# Designing an antibody Fv against a Spo0A C-terminal domain protein

A tyrosine in a surface loop of the target lies at the heart of this site, within reach of both antibody chains and flanked by helices bearing glutamates and arginines. The target is a sporulation initiation factor Spo0A C-terminal domain-containing protein from Eubacteriales.

Target sequence: MSMTTILETLRPFGITRCYKGFPLTVYAIHLAVMEEDRLEEITEKIYRETADHFGCKWTAVERNLRTVVSRAWQVNPDLLCRMAGYPLTAAPTASEFIEIIASYIIRSRQTS

Starting Fv: VH: QVQLQESGPGLVKPSETLSLTCTVSGFSISNHRGHWVRQAPGKGLEWLGVIRYDGTTVYNTPFTSRLTISVDTSKNQFSLKLSSVTAADTAVYYCARLLVGALAHWGQGTLVTVSS VL: EIVLTQSPDFQSVTPKEKVTITCRASQSVETNLHWYQQKPDQSPKLLIKHASTLVSGIPSRFSGSGSGTDFTLTINSLEAEDAATYYCQQTNAWPLTFGQGTKLEIK

Structure prediction before any mutation:
């Protein structure tokens, strides 16, 4: 189960269980870690499924993720750039953030 | 389902402006970054630049004075203008999407010839 | 800017043989190096991302390795359809750069 890994990956950004968007963010990242190809069609294969799981609209999933992303960018932009594997230059979108975190977790498992 | 398609004139006169549009489907350009890459006949790949949904760009150094990349999120498009072209700008031009740190999706490419 | 130098520029190869292509970066790109295949008159196709991660749908005869400045693309048991030009590309820093390419032809 990748939940513990997701929690540890988010900790350096100050993203904890206190944040309103935290459960949505963890679940969205979980879907991407379990099946990386979902990232090719993120609205249909991540946002809508996350929304269905939590009983909300997919636009609410994206909106709550933006708050989490803004926090992560404020707290540790250098780490986020390093995890991305390319220079971001500005705060990522919600979609880019899920992509960055999920890909980082996937790559880290393959090198261990 | 993810698709990128370049469009624009295939022939441009020297000193004029080369103009291309990339139309994307299967994803929203407002969520991702659009890249332009070109390849002169028989030569290697050359990265030109990238654009973000808010209009922020990074250009490859030789092109900073001639290149403008723009985005229209309402049309799900991004575009390239290269001014003062010469025969050296004859190339196949590709648009691409960066996903998971790499250029995972490419358009089919469009040849632009600079000739009188 | 980070310069990527591939070796060899060209190689004529026999089917079923093992092929190795190298890419050397002028400064460390960590693992932010990717490999593309381009067949004549086609768009580049991503093969390997982040030095060693094989892209979904790419045959397992392709593999990549390396970190820092020295990277290798390997094709185990070359097939006829692998005749193409191969490019490395880094995303560690702007501008993004490609290697000059390695052309493989079948004997």
């Amino acid at each position: 189960m990748s939940m513990t890994t997701i929690l540890e990956t988010l900790r350096p950004f100050g993203i904890t269980r206190c944040y309103k968007g935290f459960p949505l963010t963890v679940y969205a990242i979980h879907l991407a870690v379990m099946e990386e190809d979902r990232l090719e069609e993120i609205t249909e294969k991540i946002y809508r499924e996350t929304a269905d799981h939590f009983g909300c609209k997919w636009t609410a999933v994206e909106r709550n993720l933006r708050t989490v992303v803004s926090r992560a960018w404020q707290v540790n932009p250098d780490l986020l750039c390093r995890m991305a594997g390319y220079p971001l230059t500005a705060a990522p979108t919600a979609s880019e953030f899920i992509e960055i975190i999920a890909s980082y977790i996937i790559r880290s498992r393959q090198t261990s | 389902q993810v698709q990128l398609q370049e469009s624009g004139p295939g022939l441009v006169k020297p000193s004029e402006t080369l103009s291309l549009t990339c139309t994307v489907s299967g994803f929203s350009i407002s969520n991702h970054r659009g890249h332009w890459v070109r390849q002169a006949p028989g030569k290697g790949l050359e990265w030109l630049g990238v654009i973000r949904y808010d209009g922020t760009t990074v250009y490859n150094t030789p092109f900073t004075s001639r290149l403008t990349i723009s985005v229209d999120t309402s049309k799900n498009q991004f575009s390239l203008k290269l001014s003062s072209v010469t025969a050296a700008d004859t190339a196949v031009y590709y648009c691409a999407r960066l996903l998971v740190g790499a250029l995972a999706h490419w358009g089919q490419g469009t040849l632009v010839t600079v000739s009188s | 800017e980070i310069v990527l130098t591939q070796s060899p520029d060209f190689q004529s190869v026999t089917p079923k043989e093992k092929v190795t292509i190298t890419c050397r970066a002028s400064q460390s790109v960590e693992t932010n190096l990717h490999w593309y295949q381009q067949k004549p008159d086609q768009s580049p196709k991503l093969l390997i991302k982040h030095a060693s991660t094989l892209v979904s749908g790419i045959p397992s005869r392709f593999s990549g390795s390396g970190s820092g400045t020295d990277f290798t693309l390997t094709i185990n048991s070359l097939e006829a359809e692998d005749a193409a030009t191969y490019y490395c590309q880094q995303t560690n820093a702007w501008p993004l750069t490609f290697g000059q390419g390695t052309k493989l032809e079948i004997k």

All structures and effects on binding described here come from a structure prediction model, not from experiments. Binder residues are marked VH or VL and numbered sequentially along each chain. Each mutant is made from, and compared with, the best design so far, called the template.

## The light chain and the target loop

What happens when VH S30H and VL N32Y are made together? VH S30 in CDR-H1 grazes target T93, while VL N32 in CDR-L1 rests against target G85.

The mutant is predicted to bind far worse and is dropped. The histidine still only grazes target T93, and the tyrosine keeps the G85 contact while hydrogen bonding to the backbone of target R82. These contacts do not explain the decline, and neither change can be blamed alone.

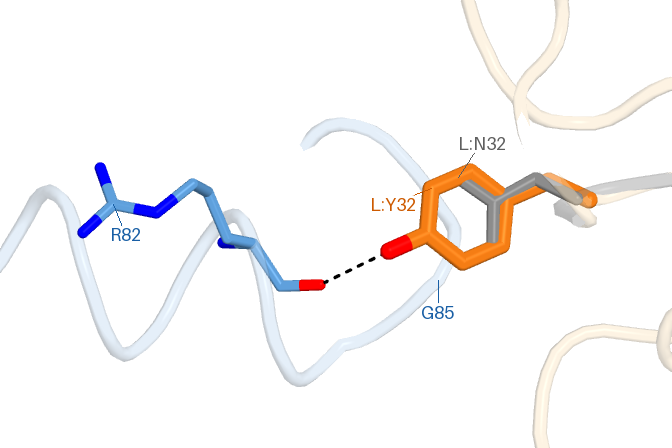
VL N32Y beside target R82 and G85, with the old side chain gray, the new one orange and target residues blue. These views use one predicted model apiece and draw its polar contacts as dashes; only those that persist from model to model count as bonds in the text.

How does VL W94L fare? This CDR-L3 tryptophan lies against target P87 and T89.

It outperforms the template in silico, so the leucine is carried forward. VL L94 keeps target P87 and lets go of T89, while VH H35 and VL L96 now reach target Y86. The smaller side chain may let both chains settle closer around that tyrosine.

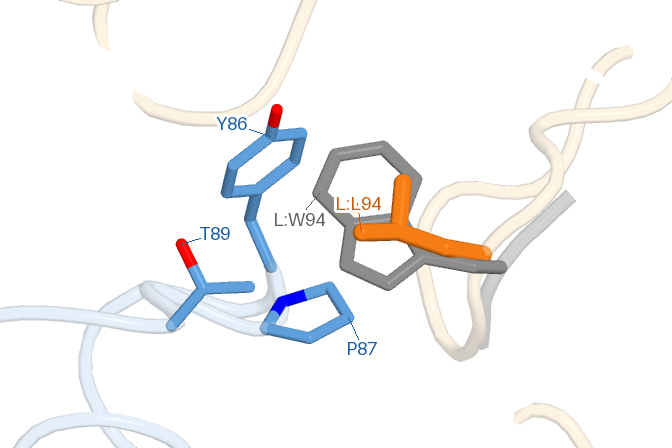
VL W94L with target Y86, P87 and T89.

## The heavy-chain loops

What does VH L99F do in CDR-H3? The leucine sits against target L39, E40 and E99, all in helices.

By the model, this mutant is more likely to bind, and it becomes the template. Phenylalanine touches the same residues, so its broader ring probably covers that patch more fully.

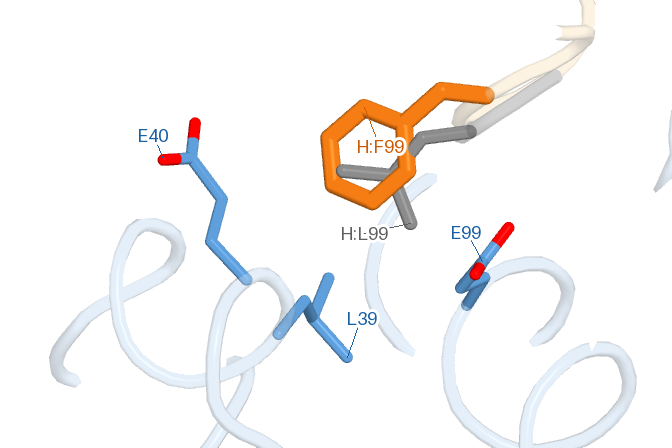
VH L99F with target L39, E40 and E99.

Does VH Y53H make a difference? The tyrosine, in CDR-H2, leans on target T93.

Predicted binding is about the same, and the tyrosine stays. Histidine also leans on target T93, suggesting that either ring can supply this contact.

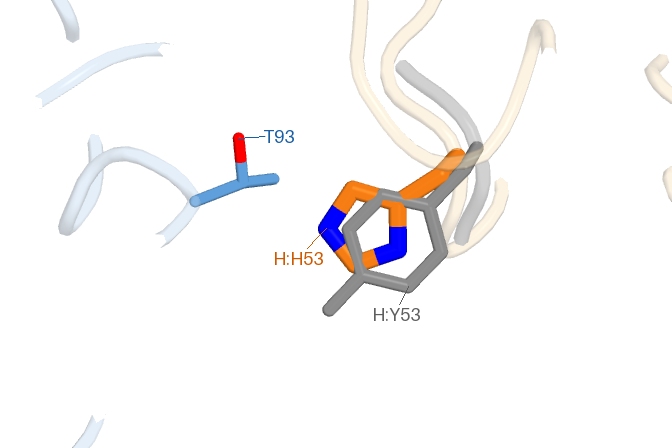
VH Y53H next to target T93.

What follows from VH R33Y in CDR-H1? The arginine lies against target Y86 and L88, hydrogen bonds to the L88 backbone and forms a salt bridge with target E96.

This mutant is far less likely to bind, by the model, and is set aside. Tyrosine retains only the contact with target Y86. Hydrogen bonds from the VH N31 backbone to target T93 and from VL H50 to target R107 also disappear. A neutral ring apparently cannot tie the loop backbone to the acidic helix as arginine does.

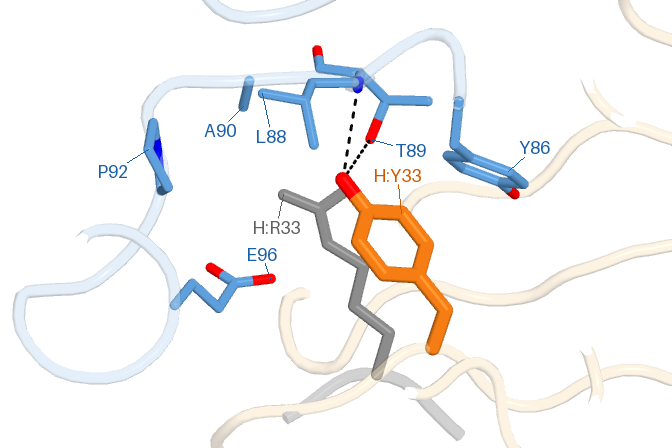
VH R33Y among target Y86, L88, E96 and neighbouring residues.

## CDR-L1 and CDR-L3

How does the model respond to VL E30D? The CDR-L1 glutamate only brushes target R82.

The mutant performs much like the template in silico and is not adopted. The shorter aspartate has no lasting contact with the target, and there was probably little to lose here.

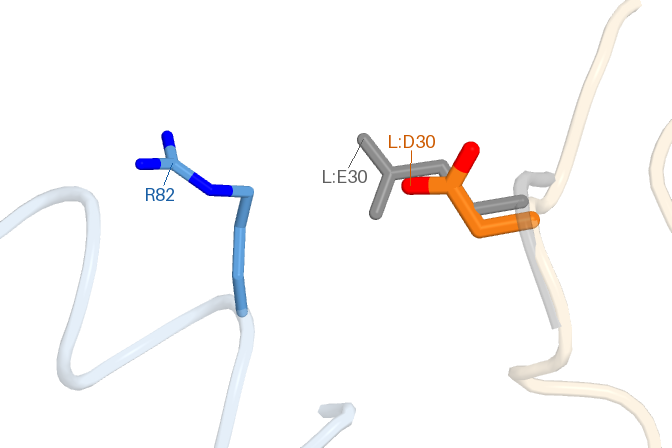
VL E30D near target R82.

What about VL N92V together with VL L94I? In CDR-L3, the asparagine skims target G85 and P87, while the leucine now touches target Y86 and P87.

Predicted binding hardly moves, so the template stands. Valine skims the same residues. Isoleucine keeps target P87 but loses Y86, as do VH H35 and VL L96. That extra packing around target Y86 may therefore be dispensable, and may not fully explain the earlier gain from VL W94L.

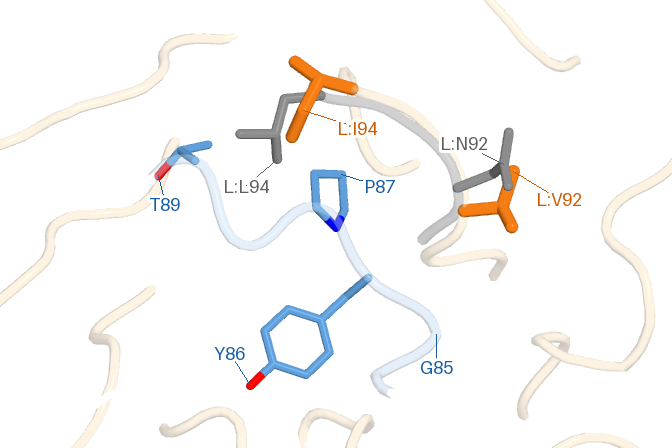
VL N92V and VL L94I with target G85, Y86, P87 and T89.

## The target helices

What is the effect of VH F99V? The phenylalanine covers target L39, E40 and E99.

The mutant underperforms badly in silico and is discarded. Valine makes only glancing contact with target E99, and the backbone of neighbouring VH V100 loses its hydrogen bond to that glutamate. A short, beta-branched side chain seems unable to span the patch and hold CDR-H3 in place.

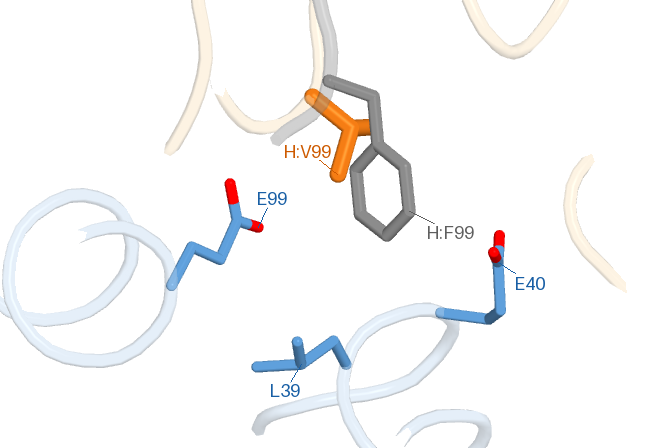
VH F99V with target L39, E40 and E99.

How do VH F99Y and VH V100T fare as a pair? The phenylalanine meets target L39, E40 and E99, and the valine's backbone hydrogen bonds to target E99.

The pair is predicted to bind better, and both changes enter the template. Tyrosine touches target E40 and E99, while threonine keeps the backbone bond and adds contact with target S103. VH R97 gains a salt bridge to target E40, and VH N31 trades its backbone bond to target T93 for a hydrogen bond to S95. VL K49 loses its salt bridge to target E36. Hydroxyl groups may suit this polar surface, but the pairing does not show which change is responsible.

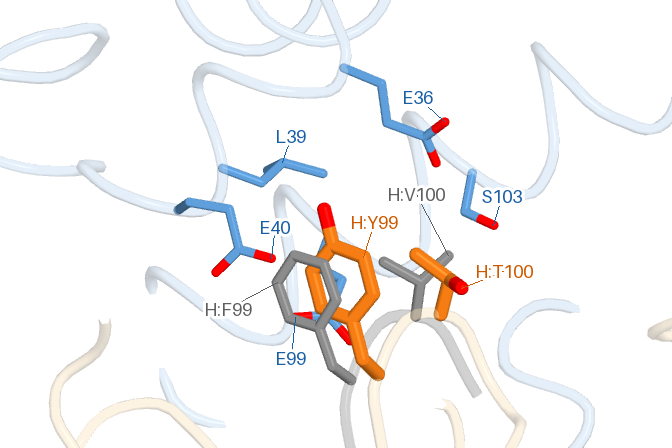
VH F99Y and VH V100T with target E36, L39, E40, E99 and S103.

Does VL T53Q shift the prediction? This CDR-L2 threonine rests on target R107 in the template.

By the model, binding is about as likely as before, and threonine is retained. Glutamine exchanges that contact for a hydrogen bond to target Q110, plausibly an even trade.

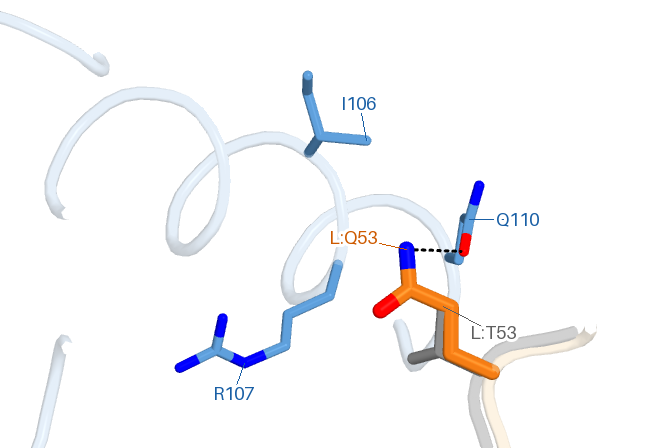
VL T53Q with target I106, R107 and Q110.

What happens when VH Y99L restores the starting residue? The tyrosine lies against target E40 and E99.

The two designs are roughly level in silico, so tyrosine remains. Leucine touches target L39 as well as E40 and E99. Among other shifts, VH V2 reaches target E40 while VH R97 loses its salt bridge there. With VH T100 alongside, a ring appears unnecessary, which hints that the threonine contributed to the earlier paired gain.

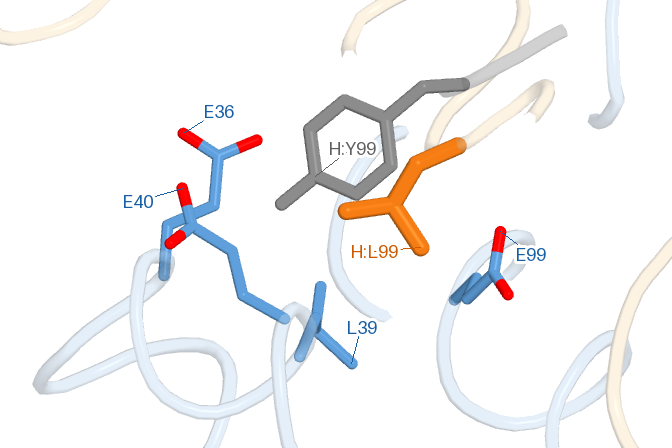
VH Y99L with target E36, L39, E40 and E99.

## Around target G85 and Y86

What does VL T91N do in CDR-L3? The threonine hydrogen bonds to the backbone of target G85 and sits against Y86.

Predicted binding is far worse, and the change is rejected. Asparagine still touches target Y86 but loses the backbone bond, and VH H35, VL L94 and VL L96 all lose contact with that tyrosine. A regained salt bridge between VL K49 and target E36 does not compensate. Threonine's hydroxyl probably has just the reach needed to position the target loop.

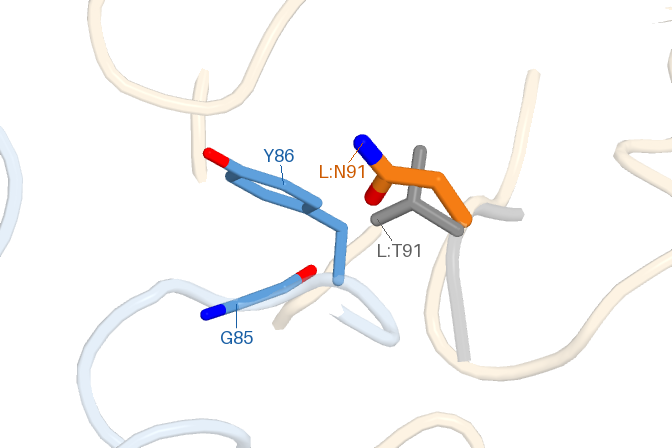
VL T91N with target G85 and Y86.

How does VH G101E turn out? This CDR-H3 glycine makes faint contact with target A84 and G85.

The model finds the mutant much less likely to bind, so glycine stays. Glutamate presses on target A84 and forms a salt bridge with R107. However, VH R97 switches from target E40 to E99, VH T100 leaves target S103, and VH N31 loses its bond to target S95. Making room for a long, charged side chain seems to cost more than the new contacts repay.

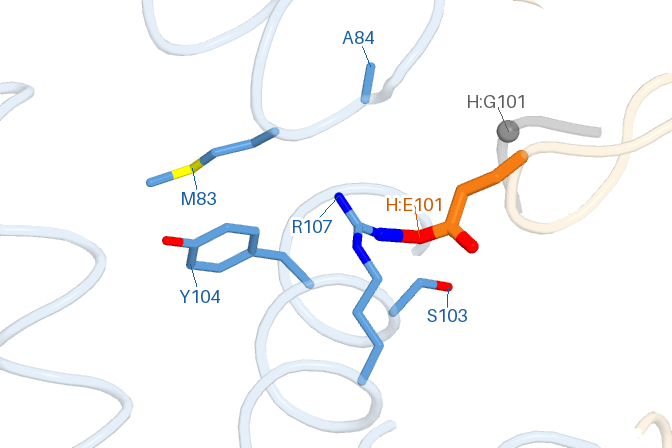
VH G101E with target M83, A84, S103, Y104 and R107.

What comes of combining VH Y53F with VH G101A? The tyrosine contacts target T93, and the glycine just reaches target A84 and G85.

This mutant underperforms in silico, and neither change is kept. Phenylalanine preserves the contact with target T93, alanine meets G85, and VH N31 again loses its bond to target S95. Since histidine is tolerated at VH 53, crowding by alanine is the likelier cause, although it is not tested alone.

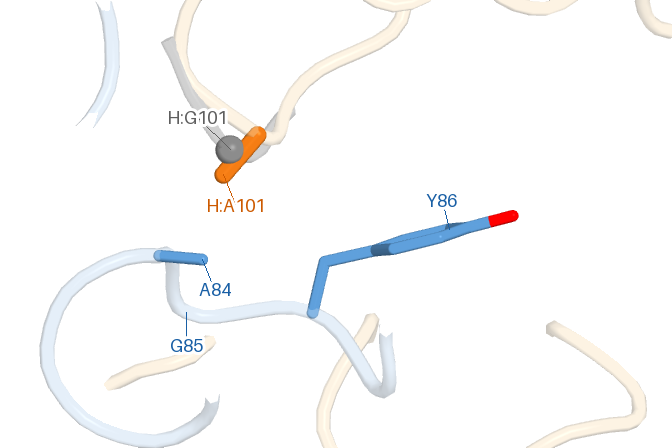
VH G101A with target A84, G85 and Y86.

Where does VH R33F lead? The arginine touches target Y86 and L88, bonds to the L88 backbone and pairs with target E96.

The mutant is predicted to bind worse, leaving the template as it is. Phenylalanine lies against target Y86 and E96 but offers neither hydrogen bond nor salt bridge, and the bond from VH N31 to target S95 goes too. As with tyrosine, packing seems a poor substitute for arginine's polar interactions.

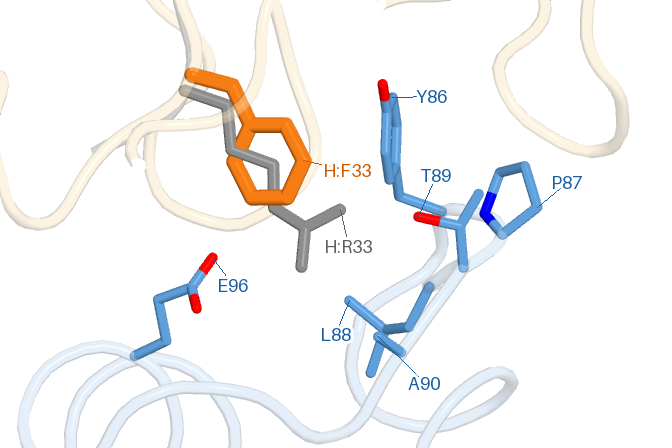
VH R33F with target Y86 through A90 and E96.

## The target's C-terminal helix

What results from VH T100Q? The threonine touches target S103, and its backbone bonds to target E99.

Predicted binding is essentially unchanged, and threonine stays. Glutamine keeps the backbone bond, lies against target E99 and S103, and adds hydrogen bonds to target E36 and S103. Their benefit may be offset by the cost of immobilising a flexible side chain and stripping away its water.

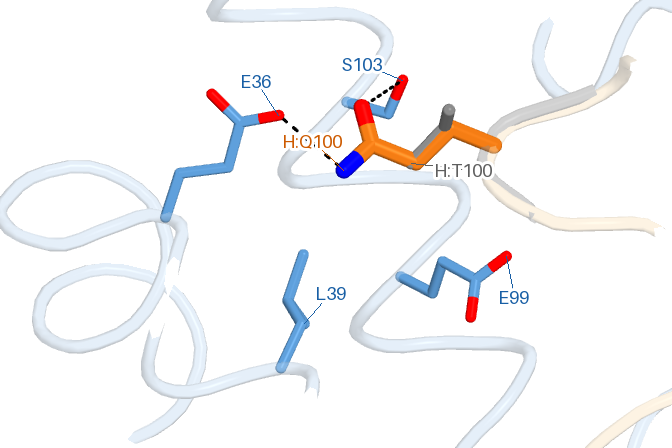
VH T100Q with target E36, L39, E99 and S103.

How does VL T53F compare with the template? The CDR-L2 threonine sits against target R107.

It comes out about even in silico and is not carried forward. Phenylalanine spreads over target R107, Q110 and T111. Like glutamine, it alters contacts to little effect, suggesting a permissive edge of the interface.

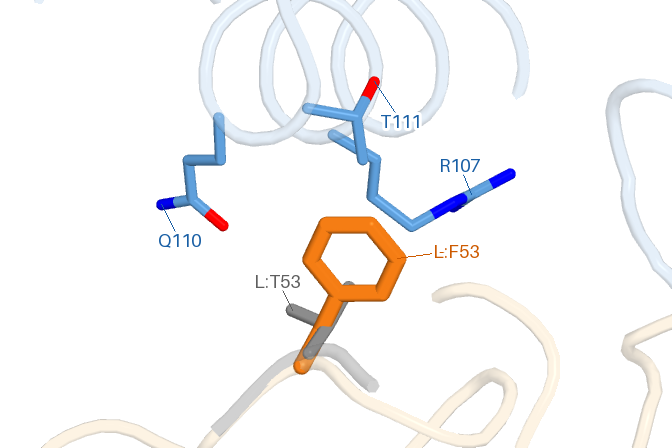
VL T53F with target R107, Q110 and T111.

## The whole interface

The best design carries VL W94L, VH L99Y and VH V100T. It is predicted to bind far better than the starting Fv, and its interface is modelled with confidence.

Final Fv: VH: QVQLQESGPGLVKPSETLSLTCTVSGFSISNHRGHWVRQAPGKGLEWLGVIRYDGTTVYNTPFTSRLTISVDTSKNQFSLKLSSVTAADTAVYYCARLYTGALAHWGQGTLVTVSS VL: EIVLTQSPDFQSVTPKEKVTITCRASQSVETNLHWYQQKPDQSPKLLIKHASTLVSGIPSRFSGSGSGTDFTLTINSLEAEDAATYYCQQTNALPLTFGQGTKLEIK

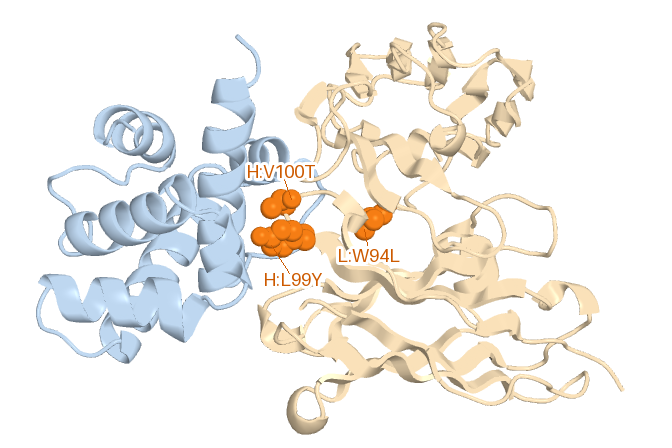
The final complex, with the target pale blue, the binder pale orange and side chains that differ from the start as orange spheres.

The predictions favor a binder that grips the backbone of the loop around target Y86. That means arginine at VH 33, linking target L88 and E96, and threonine at VL 91, bonding to target G85. At VL 94, a medium-sized aliphatic residue such as leucine is preferred to tryptophan.

Against the helices, they favor a side chain at VH 99 long enough to cover target E40 and E99, such as tyrosine, phenylalanine or leucine. Beside it, threonine or glutamine at VH 100 reaches target S103 while keeping the backbone bond to target E99. VH 101 is best left as glycine.

The predictions argue against aromatic residues at VH 33, valine at VH 99, glutamate at VH 101, asparagine at VL 91, and the pairings of VH S30H with VL N32Y and VH Y53F with VH G101A. VH 53, VL 30 and VL 53 tolerate the single changes tried without gaining from them. On this target, added contacts alone are a poor guide to better predicted binding.